Interviewer: A leucine on one of the target's helices sits among a cluster of binder phenylalanines. It belongs to a BLUF domain-containing protein from Paracoccaceae, facing a 72-residue minibinder.

The target is: MLKRLHYESRIAGRFGPLALLTLQKKCVRRNIEAGITSYLYIGKQRIFQILEGETGDVDATMERIVRHRMHKEIKIRAVMRCSKRKFSNWPFGVTTRHDPDFKRVMNAGMQPDFFKLDVLQAERFLGIIASRKRRAVRPEEFETTAKRFSAPSPILNPANNAGIQNSGTIHIPGLQQEKTARA

The starting binder is: MKIFPINIGGMVYELPEGSEDFENFLYDFAELIIKDGLSFEEIIEEFEITISPEDREELRKMVEEEVKKALQ

Predicted complex (target, then binder):
Amino acid sequence: MLKRLHYESRIAGRFGPLALLTLQKKCVRRNIEAGITSYLYIGKQRIFQILEGETGDVDATMERIVRHRMHKEIKIRAVMRCSKRKFSNWPFGVTTRHDPDFKRVMNAGMQPDFFKLDVLQAERFLGIIASRKRRAVRPEEFETTAKRFSAPSPILNPANNAGIQNSGTIHIPGLQQEKTARA
Amino acid sequence: MKIFPINIGGMVYELPEGSEDFENFLYDFAELIIKDGLSFEEIIEEFEITISPEDREELRKMVEEEVKKALQ
């Protein structure tokens, strides 16, 4: 049974243009191995991410995210069952305010702030952005790239350890932000 | 001040010289050279970096200086 999970979090630390692509390359490999497809919007200190996969794979991936010290204030926005993936070509798709497709889609929707979108709008906009791109990553191409990149990825290295759990236990807030039309 | 119009992997930046984003870009670029053994040209190609020929040569000099600083 396929699951689609939507969450937000806050991150701290430096964020440079090459660090973003380095992170993407590493996460592509991880998600291929985990059976996950995903798409992510990164703002300055906030992310919104959609995860898709078999129920067990999504749950295991979300447990790793919750335990990771650099994610703060994780909020589950929606959880839904689905018959097919929406982001099947994207083990780890990413968009930012520097993406021309992001700008184009947000302007056409007359939306100045991605984080003001409700869950269905956010999913729809990310779906449109993803459909404008022709990127696919093959496992062998990613594995070669990952071996070549050992430079630090400061995006996911928080500036402080205050509030980061060592136990890894976090209560996840309720699964509904709005009355989603589908579950 | 100088602004570098740079496309990196399909993301469009206008990076002012000396800005935080520009300095992070230089630092990460130099780290790829030092720690991963990539050449300037390999990084340009691998990360799909597009800049004007004039700005590319200026960037090369700045990256070389960043590498020298890191090795001191």

Designer: That leucine is target L18. Every structure and binding outcome here comes from computer prediction, not experimental measurement.

Interviewer: The first mutant combines F25N, F29I and E46D. Both binder phenylalanines touch L18, while E46 forms a salt bridge with target K25 and contacts T145 and F149. What happens?

Designer: The calculation strongly disfavors it and cannot place the binder reliably. Less cover for L18 and a shorter reach toward K25 could both matter, but the swaps can't be separated. The starting design remains the incumbent.

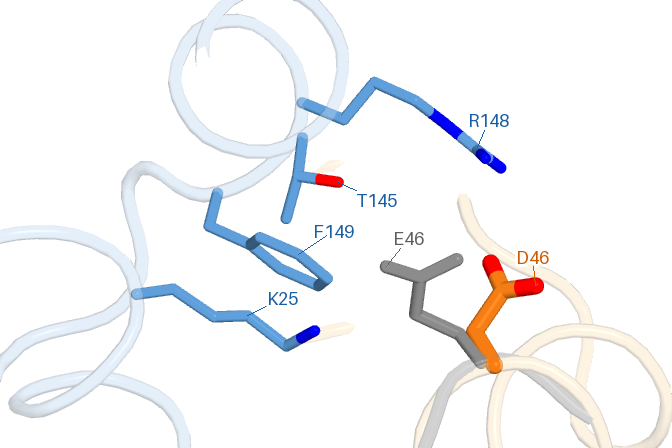
E46D, overlaid on the earlier pose near target K25, T145, R148 and F149, with the old side chain gray, the new one orange and target residues blue. In every panel, a dashed line is a polar contact in that particular model; the discussion ignores those that don't recur across predictions.

Interviewer: What about E31D with F47H? Binder E31 grazes target P152, and F47, on the second helix, lies against L18, L21 and F149.

Designer: That pair is predicted to diminish binding, so it is dropped. D31 has no lasting contact, H47 loses F149, and the binder shifts, breaking its V12 backbone hydrogen bond to target H98. A polar ring may suit this greasy patch poorly.

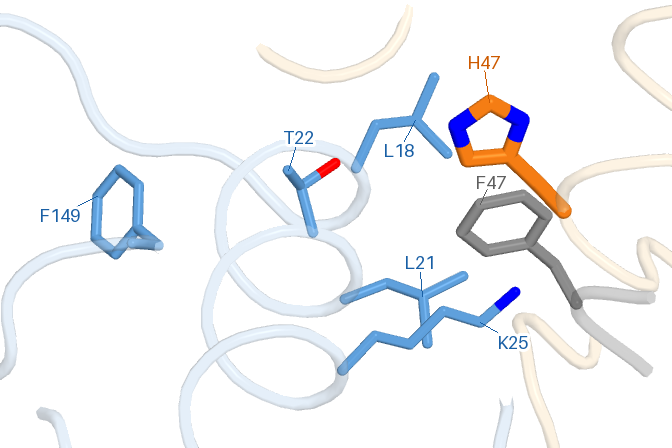
F47H beside target L18, L21, T22, K25 and F149.

Interviewer: Now take Y13F, N24I and F47L. Binder Y13, on the second strand, touches target P17 and H98. N24, on the first helix, skims F15 and G16, and F47 is as before.

Designer: This mutant outperforms in silico and becomes the incumbent. F13 adds target L20, I24 rests against R14 and G16, and L47 keeps the old partners. In the shifted pose, binder I8 reaches L18 and L21, though the V12 backbone bond goes. Broader nonpolar contact may explain the gain, but no single swap can claim it.

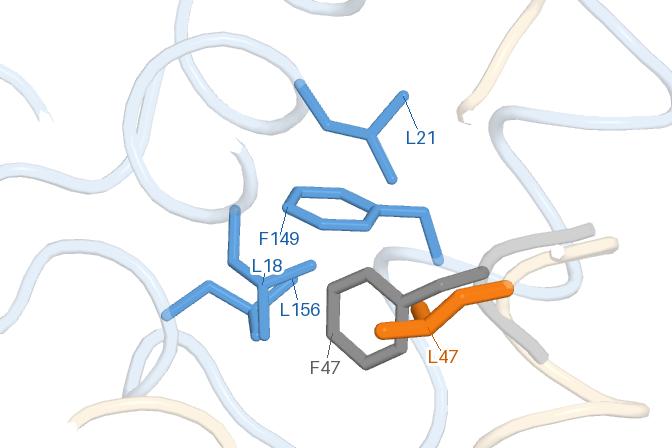
F47L, with the old binder overlaid on the new pose, near target L18, L21, F149 and L156.

Interviewer: And V12D? That strand valine leans on target P100.

Designer: It is expected to enhance affinity, and it is carried forward. The pose adjusts, and D12 keeps P100 while forming a salt bridge with target K133. That pairing presumably outweighs having the target's acidic D99 and D101 nearby.

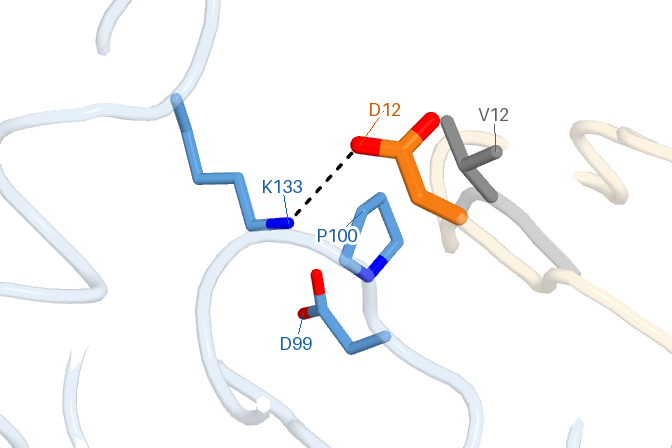
V12D among target D99, P100 and K133.

Interviewer: How do L15F, I24V and D28T fare? Binder L15 contacts target P17 and H98, I24 contacts R14 and G16, and D28 contacts L18 and P173.

Designer: Together they are expected to hurt badly, and the incumbent stays. No dependable complex emerges, so there are no new contacts to explain it. Valine and threonine both branch close to the backbone and tend to be poor helix formers, which might contribute.

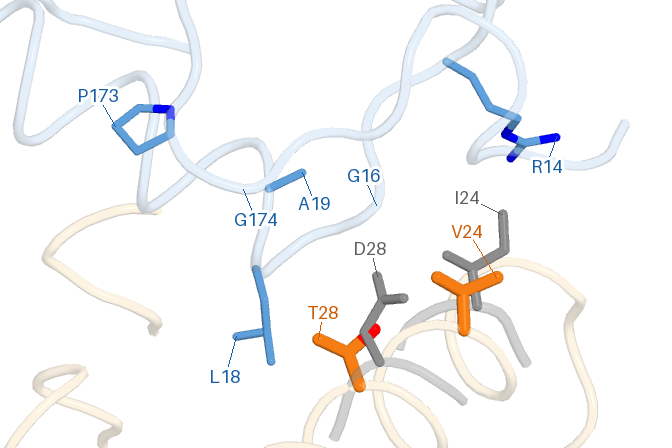
D28T and I24V near target R14, G16, L18, A19, P173 and G174.

Interviewer: Suppose the swaps are D28E and F29M, both on the first helix. D28 touches target L18 and P173, while F29 by now only brushes L18.

Designer: The calculation favors them, giving a new incumbent. With the pose shifted, E28 lies against G16 and L18 and hydrogen-bonds to the backbone of L18 and A19, while flexible M29 settles onto L18. Backbone NH groups at the start of a helix often lack partners, and the longer glutamate probably reaches over to cap them.

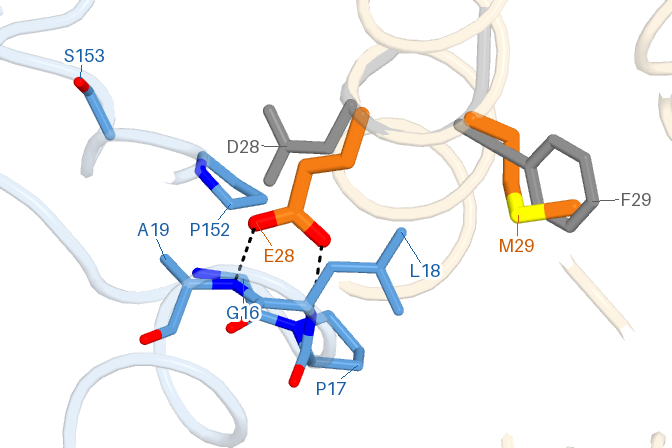
D28E and F29M, with the old binder overlaid on the new pose, near target G16, P17, L18, A19, P152 and S153.

Interviewer: Consider G9F with F25Y. Binder G9, in a loop, has only glancing contact with target L21 and Q24. F25 covers P17 and L18.

Designer: This one underperforms in silico and isn't kept. F9 reaches L21, V137, E141 and F142, Y25 retains P17 and L18, and the pose moves. Those contacts don't explain the loss. Perhaps the loop needs glycine's flexibility, or the new hydroxyl is awkward to bury.

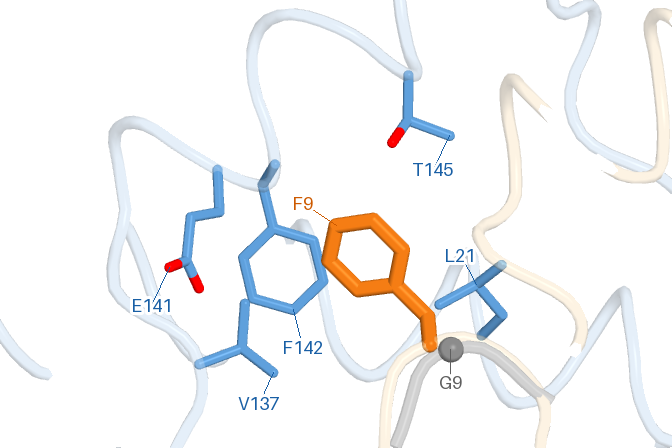
G9F beside target L21, V137, E141, F142 and T145.

Interviewer: What of F13H and L15Y, along the second strand? Both old residues touch target H98, and F13 also touches P17.

Designer: Predicted binding is sharply diminished, so the incumbent holds. Both new rings leave H98 and merely skim P17. The binder shifts, and its M11 loses target L20, L21 and Q24. The more polar pair seems to unseat the strand.

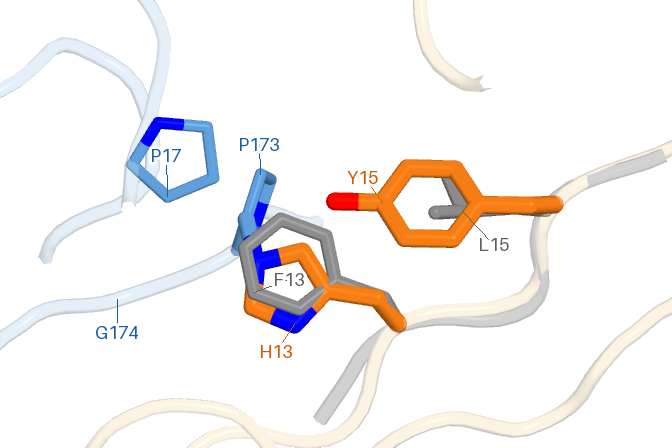
F13H and L15Y, with the old binder overlaid on the new pose, near target P17, P173 and G174.

Interviewer: And E28S alone? The glutamate touches target G16 and L18 and bonds to the L18 and A19 backbone.

Designer: It is expected to reduce affinity greatly, and E28 stays. Serine still touches L18, but the hydrogen bonds vanish, as does binder M29's contact with L18. It is probably too short to cap the helix. As a lone swap, this is good evidence that the glutamate matters.

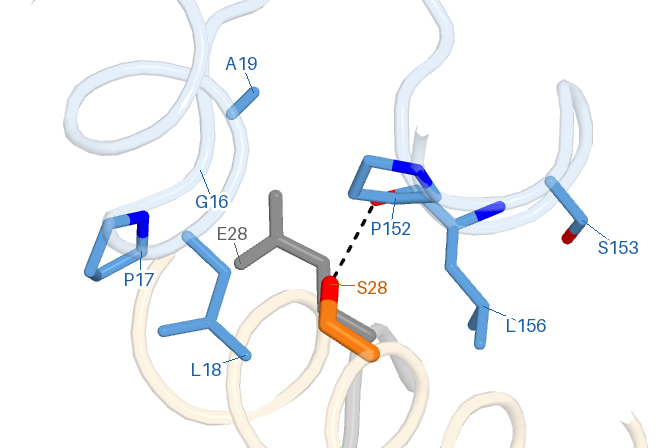
E28S near target G16, P17, L18, A19, P152, S153 and L156.

Interviewer: Take E14I with E20W. Binder E14 pairs backbone to backbone with target H98, touches P100 and forms a salt bridge with K103. E20, on the first helix, forms one with target R14.

Designer: The mutant is heavily disfavored by the calculation and set aside. Both salt bridges go, I14 keeps only part of the bonding to H98, and W20 lies against K44 and Q45. As the pose moves, binder D12 also leaves P100. Removing acids that face basic residues is a plausible cause.

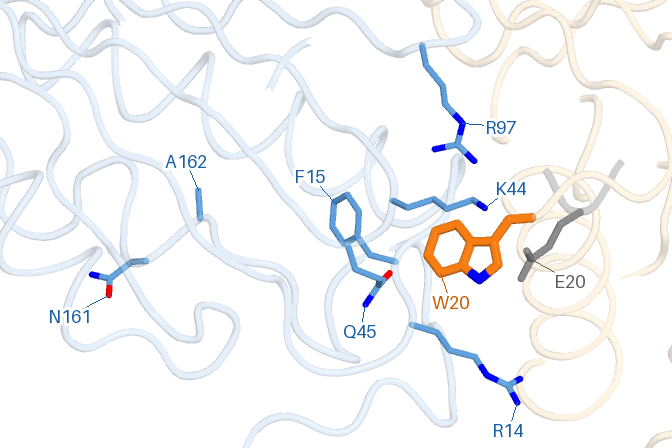
E20W near target R14, F15, K44, Q45, R97, N161 and A162.

Interviewer: What does L15Y do alongside I24R? Binder L15 touches target H98, and I24 sits against R14, G16 and I155.

Designer: The pair underperforms by a wide margin in silico, leaving the incumbent in place. Y15 touches P17 and H98, but R24 trades its nonpolar contacts for a positive charge beside target R14. Binder I8 loses L18 and L21, and E28 loses its A19 bond. Repulsion seems likely, although L15Y appears in another poor mutant and can't be cleared.

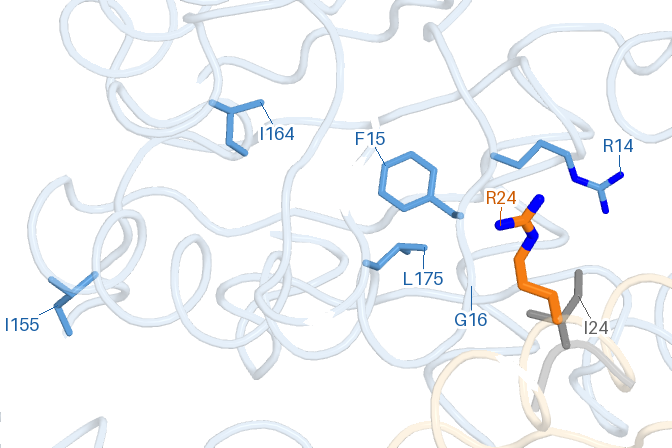
I24R near target R14, F15, G16, I155, I164 and L175.

Interviewer: How about E14D, at the glutamate that contacts target H98, P100 and K103?

Designer: Predicted binding is essentially unchanged, and the incumbent keeps E14. Aspartate preserves the H98 hydrogen bonds and the P100 contact but loses the K103 salt bridge. That suggests the bridge is dispensable, with the backbone pairing perhaps doing more of the work.

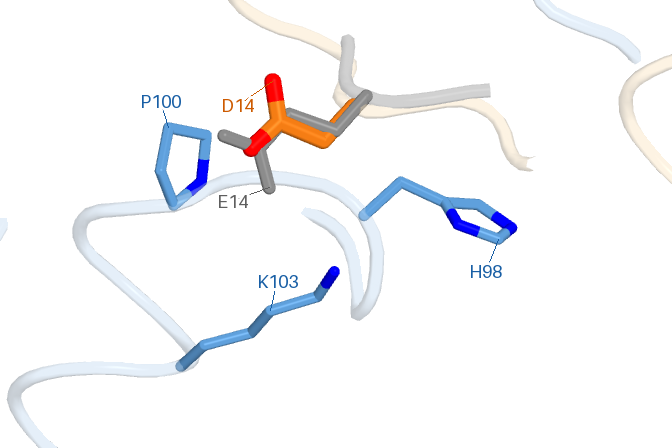
E14D beside target H98, P100 and K103.

Interviewer: And F25V, where the binder's ring spans target P17 and L18?

Designer: A steep drop in affinity is expected, so F25 stays. Valine touches P17 but not L18, and binder M29 loses L18 too. Being hydrophobic is apparently not enough here, since the side chain also needs the size to reach that leucine.

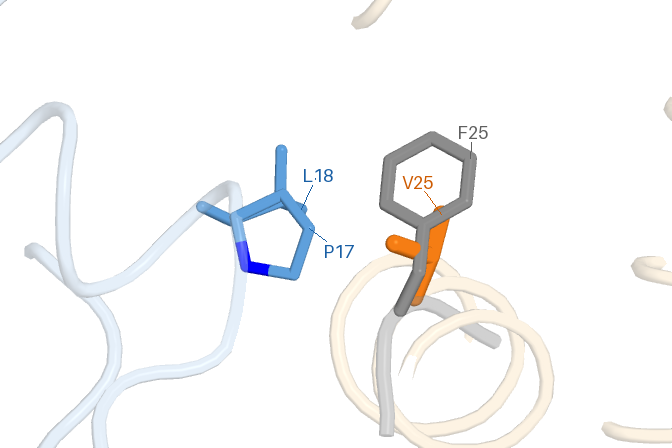
F25V beside target P17 and L18.

Interviewer: Another mutant carries F13L, E28W and E66P. F13 contacts target P17 and H98, E28 bonds to the L18 and A19 backbone, and E66, on the third helix, has no regular target partner.

Designer: It is predicted to diminish binding severely, with no trustworthy placement of the binder, and is discarded. Tryptophan can't accept those hydrogen bonds, leucine removes an aromatic face, and proline may disrupt the binder's own helix. Any of these could be responsible.

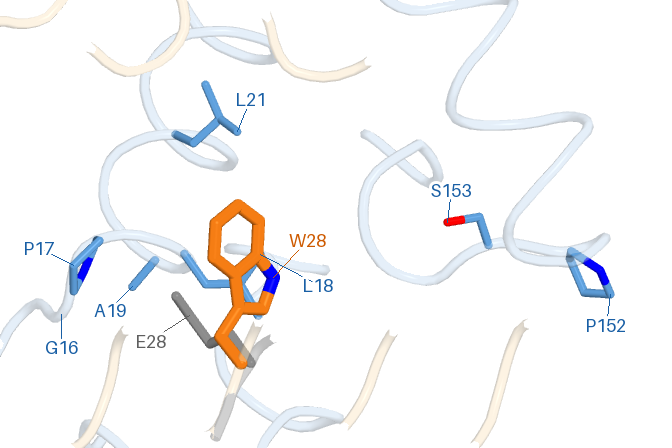
E28W near target G16, P17, L18, A19, L21, P152 and S153.

Interviewer: What if E14D joins E20F and F25S? Binder E14 contacts target H98, P100 and K103, E20 pairs with R14, and F25 covers P17 and L18.

Designer: The calculation disfavors that markedly and leaves the binding arrangement uncertain, so the incumbent stands. Since E14D is about neutral alone, suspicion falls on the others. Phenylalanine can't form the R14 salt bridge, and serine is smaller still than the valine that misses L18.

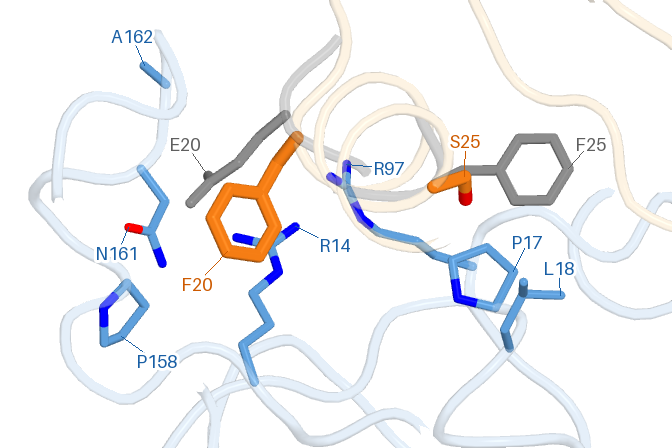
E20F and F25S, overlaid on the earlier pose near target R14, P17, L18, R97, P158, N161 and A162.

Interviewer: Where does L32Q land? That leucine, on the binder's first helix, touches target F149.

Designer: It performs about level with the incumbent in silico and isn't adopted. Glutamine keeps the F149 contact and adds a hydrogen bond to the S150 backbone. The bond may simply offset the lost hydrophobicity.

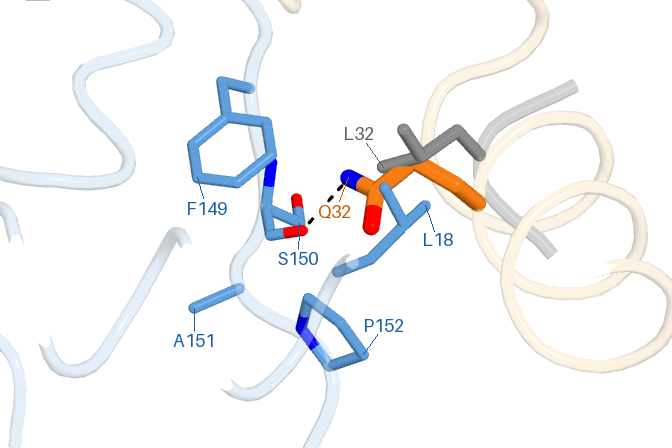
L32Q near target L18, F149, S150, A151 and P152.

Interviewer: And E28S with E66L? E28 bonds to the target's L18 and A19 backbone, while E66 makes no consistent contact.

Designer: That is expected to hurt considerably, and neither swap is kept. Again S28 touches L18 without the hydrogen bonds, and M29 loses L18. L66 finds no steady partner. E28S alone gives a similarly large loss, so it is probably explanation enough.

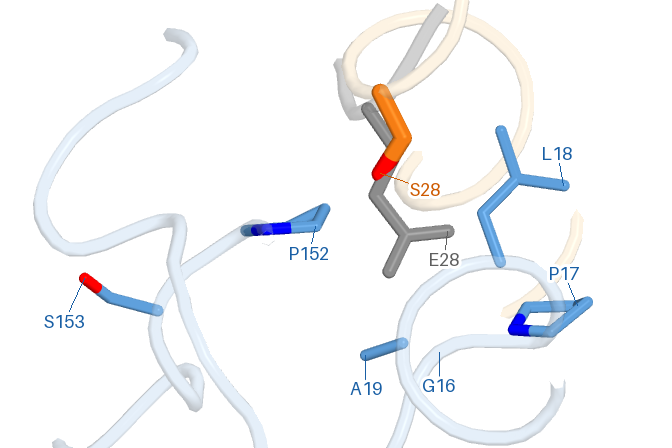
E28S near target G16, P17, L18, A19, P152 and S153.

Interviewer: Which design comes out best overall?

Designer: The one carrying V12D, Y13F, N24I, D28E, F29M and F47L. It far outperforms the start in silico, with a confidently modelled interface.

Its sequence is: MKIFPINIGGMDFELPEGSEDFEIFLYEMAELIIKDGLSFEEIIEELEITISPEDREELRKMVEEEVKKALQ

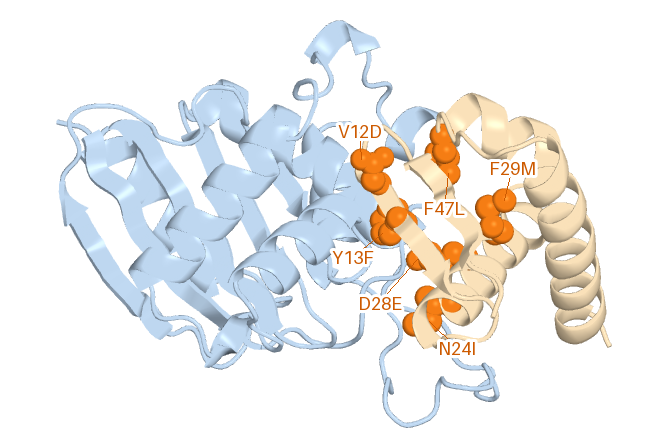
The whole final complex, with the target pale blue, the binder pale orange and side chains that differ from the start as orange spheres.

Interviewer: So what does this target want from a binder?

Designer: The predictions favor nonpolar cover around target P17, L18 and L21, supplied by binder I8, M11, F13, F25, M29 and L47, with a large ring at 25. They also favor a glutamate at 28, long enough to bond to the L18 and A19 backbone. Those positions, 25 and 28, have the clearest support from single swaps.

Around that core, the favored design pairs its strand with target H98 through position 14, where either acid serves. Binder D12 meets target K133, E20 and D21 face R14, and I24 adds nonpolar contact. Binder L32, D36, L38 and L47 gather around target F149, and position 32 tolerates glutamine.

The predictions argue against shrinking 25 or 28. More tentatively, since the evidence comes from combined swaps, they discourage a positive charge beside target R14, hydrophobic replacements for the acids at 14 and 20, histidine at 13 or 47, and aromatic rings at 9 or 15.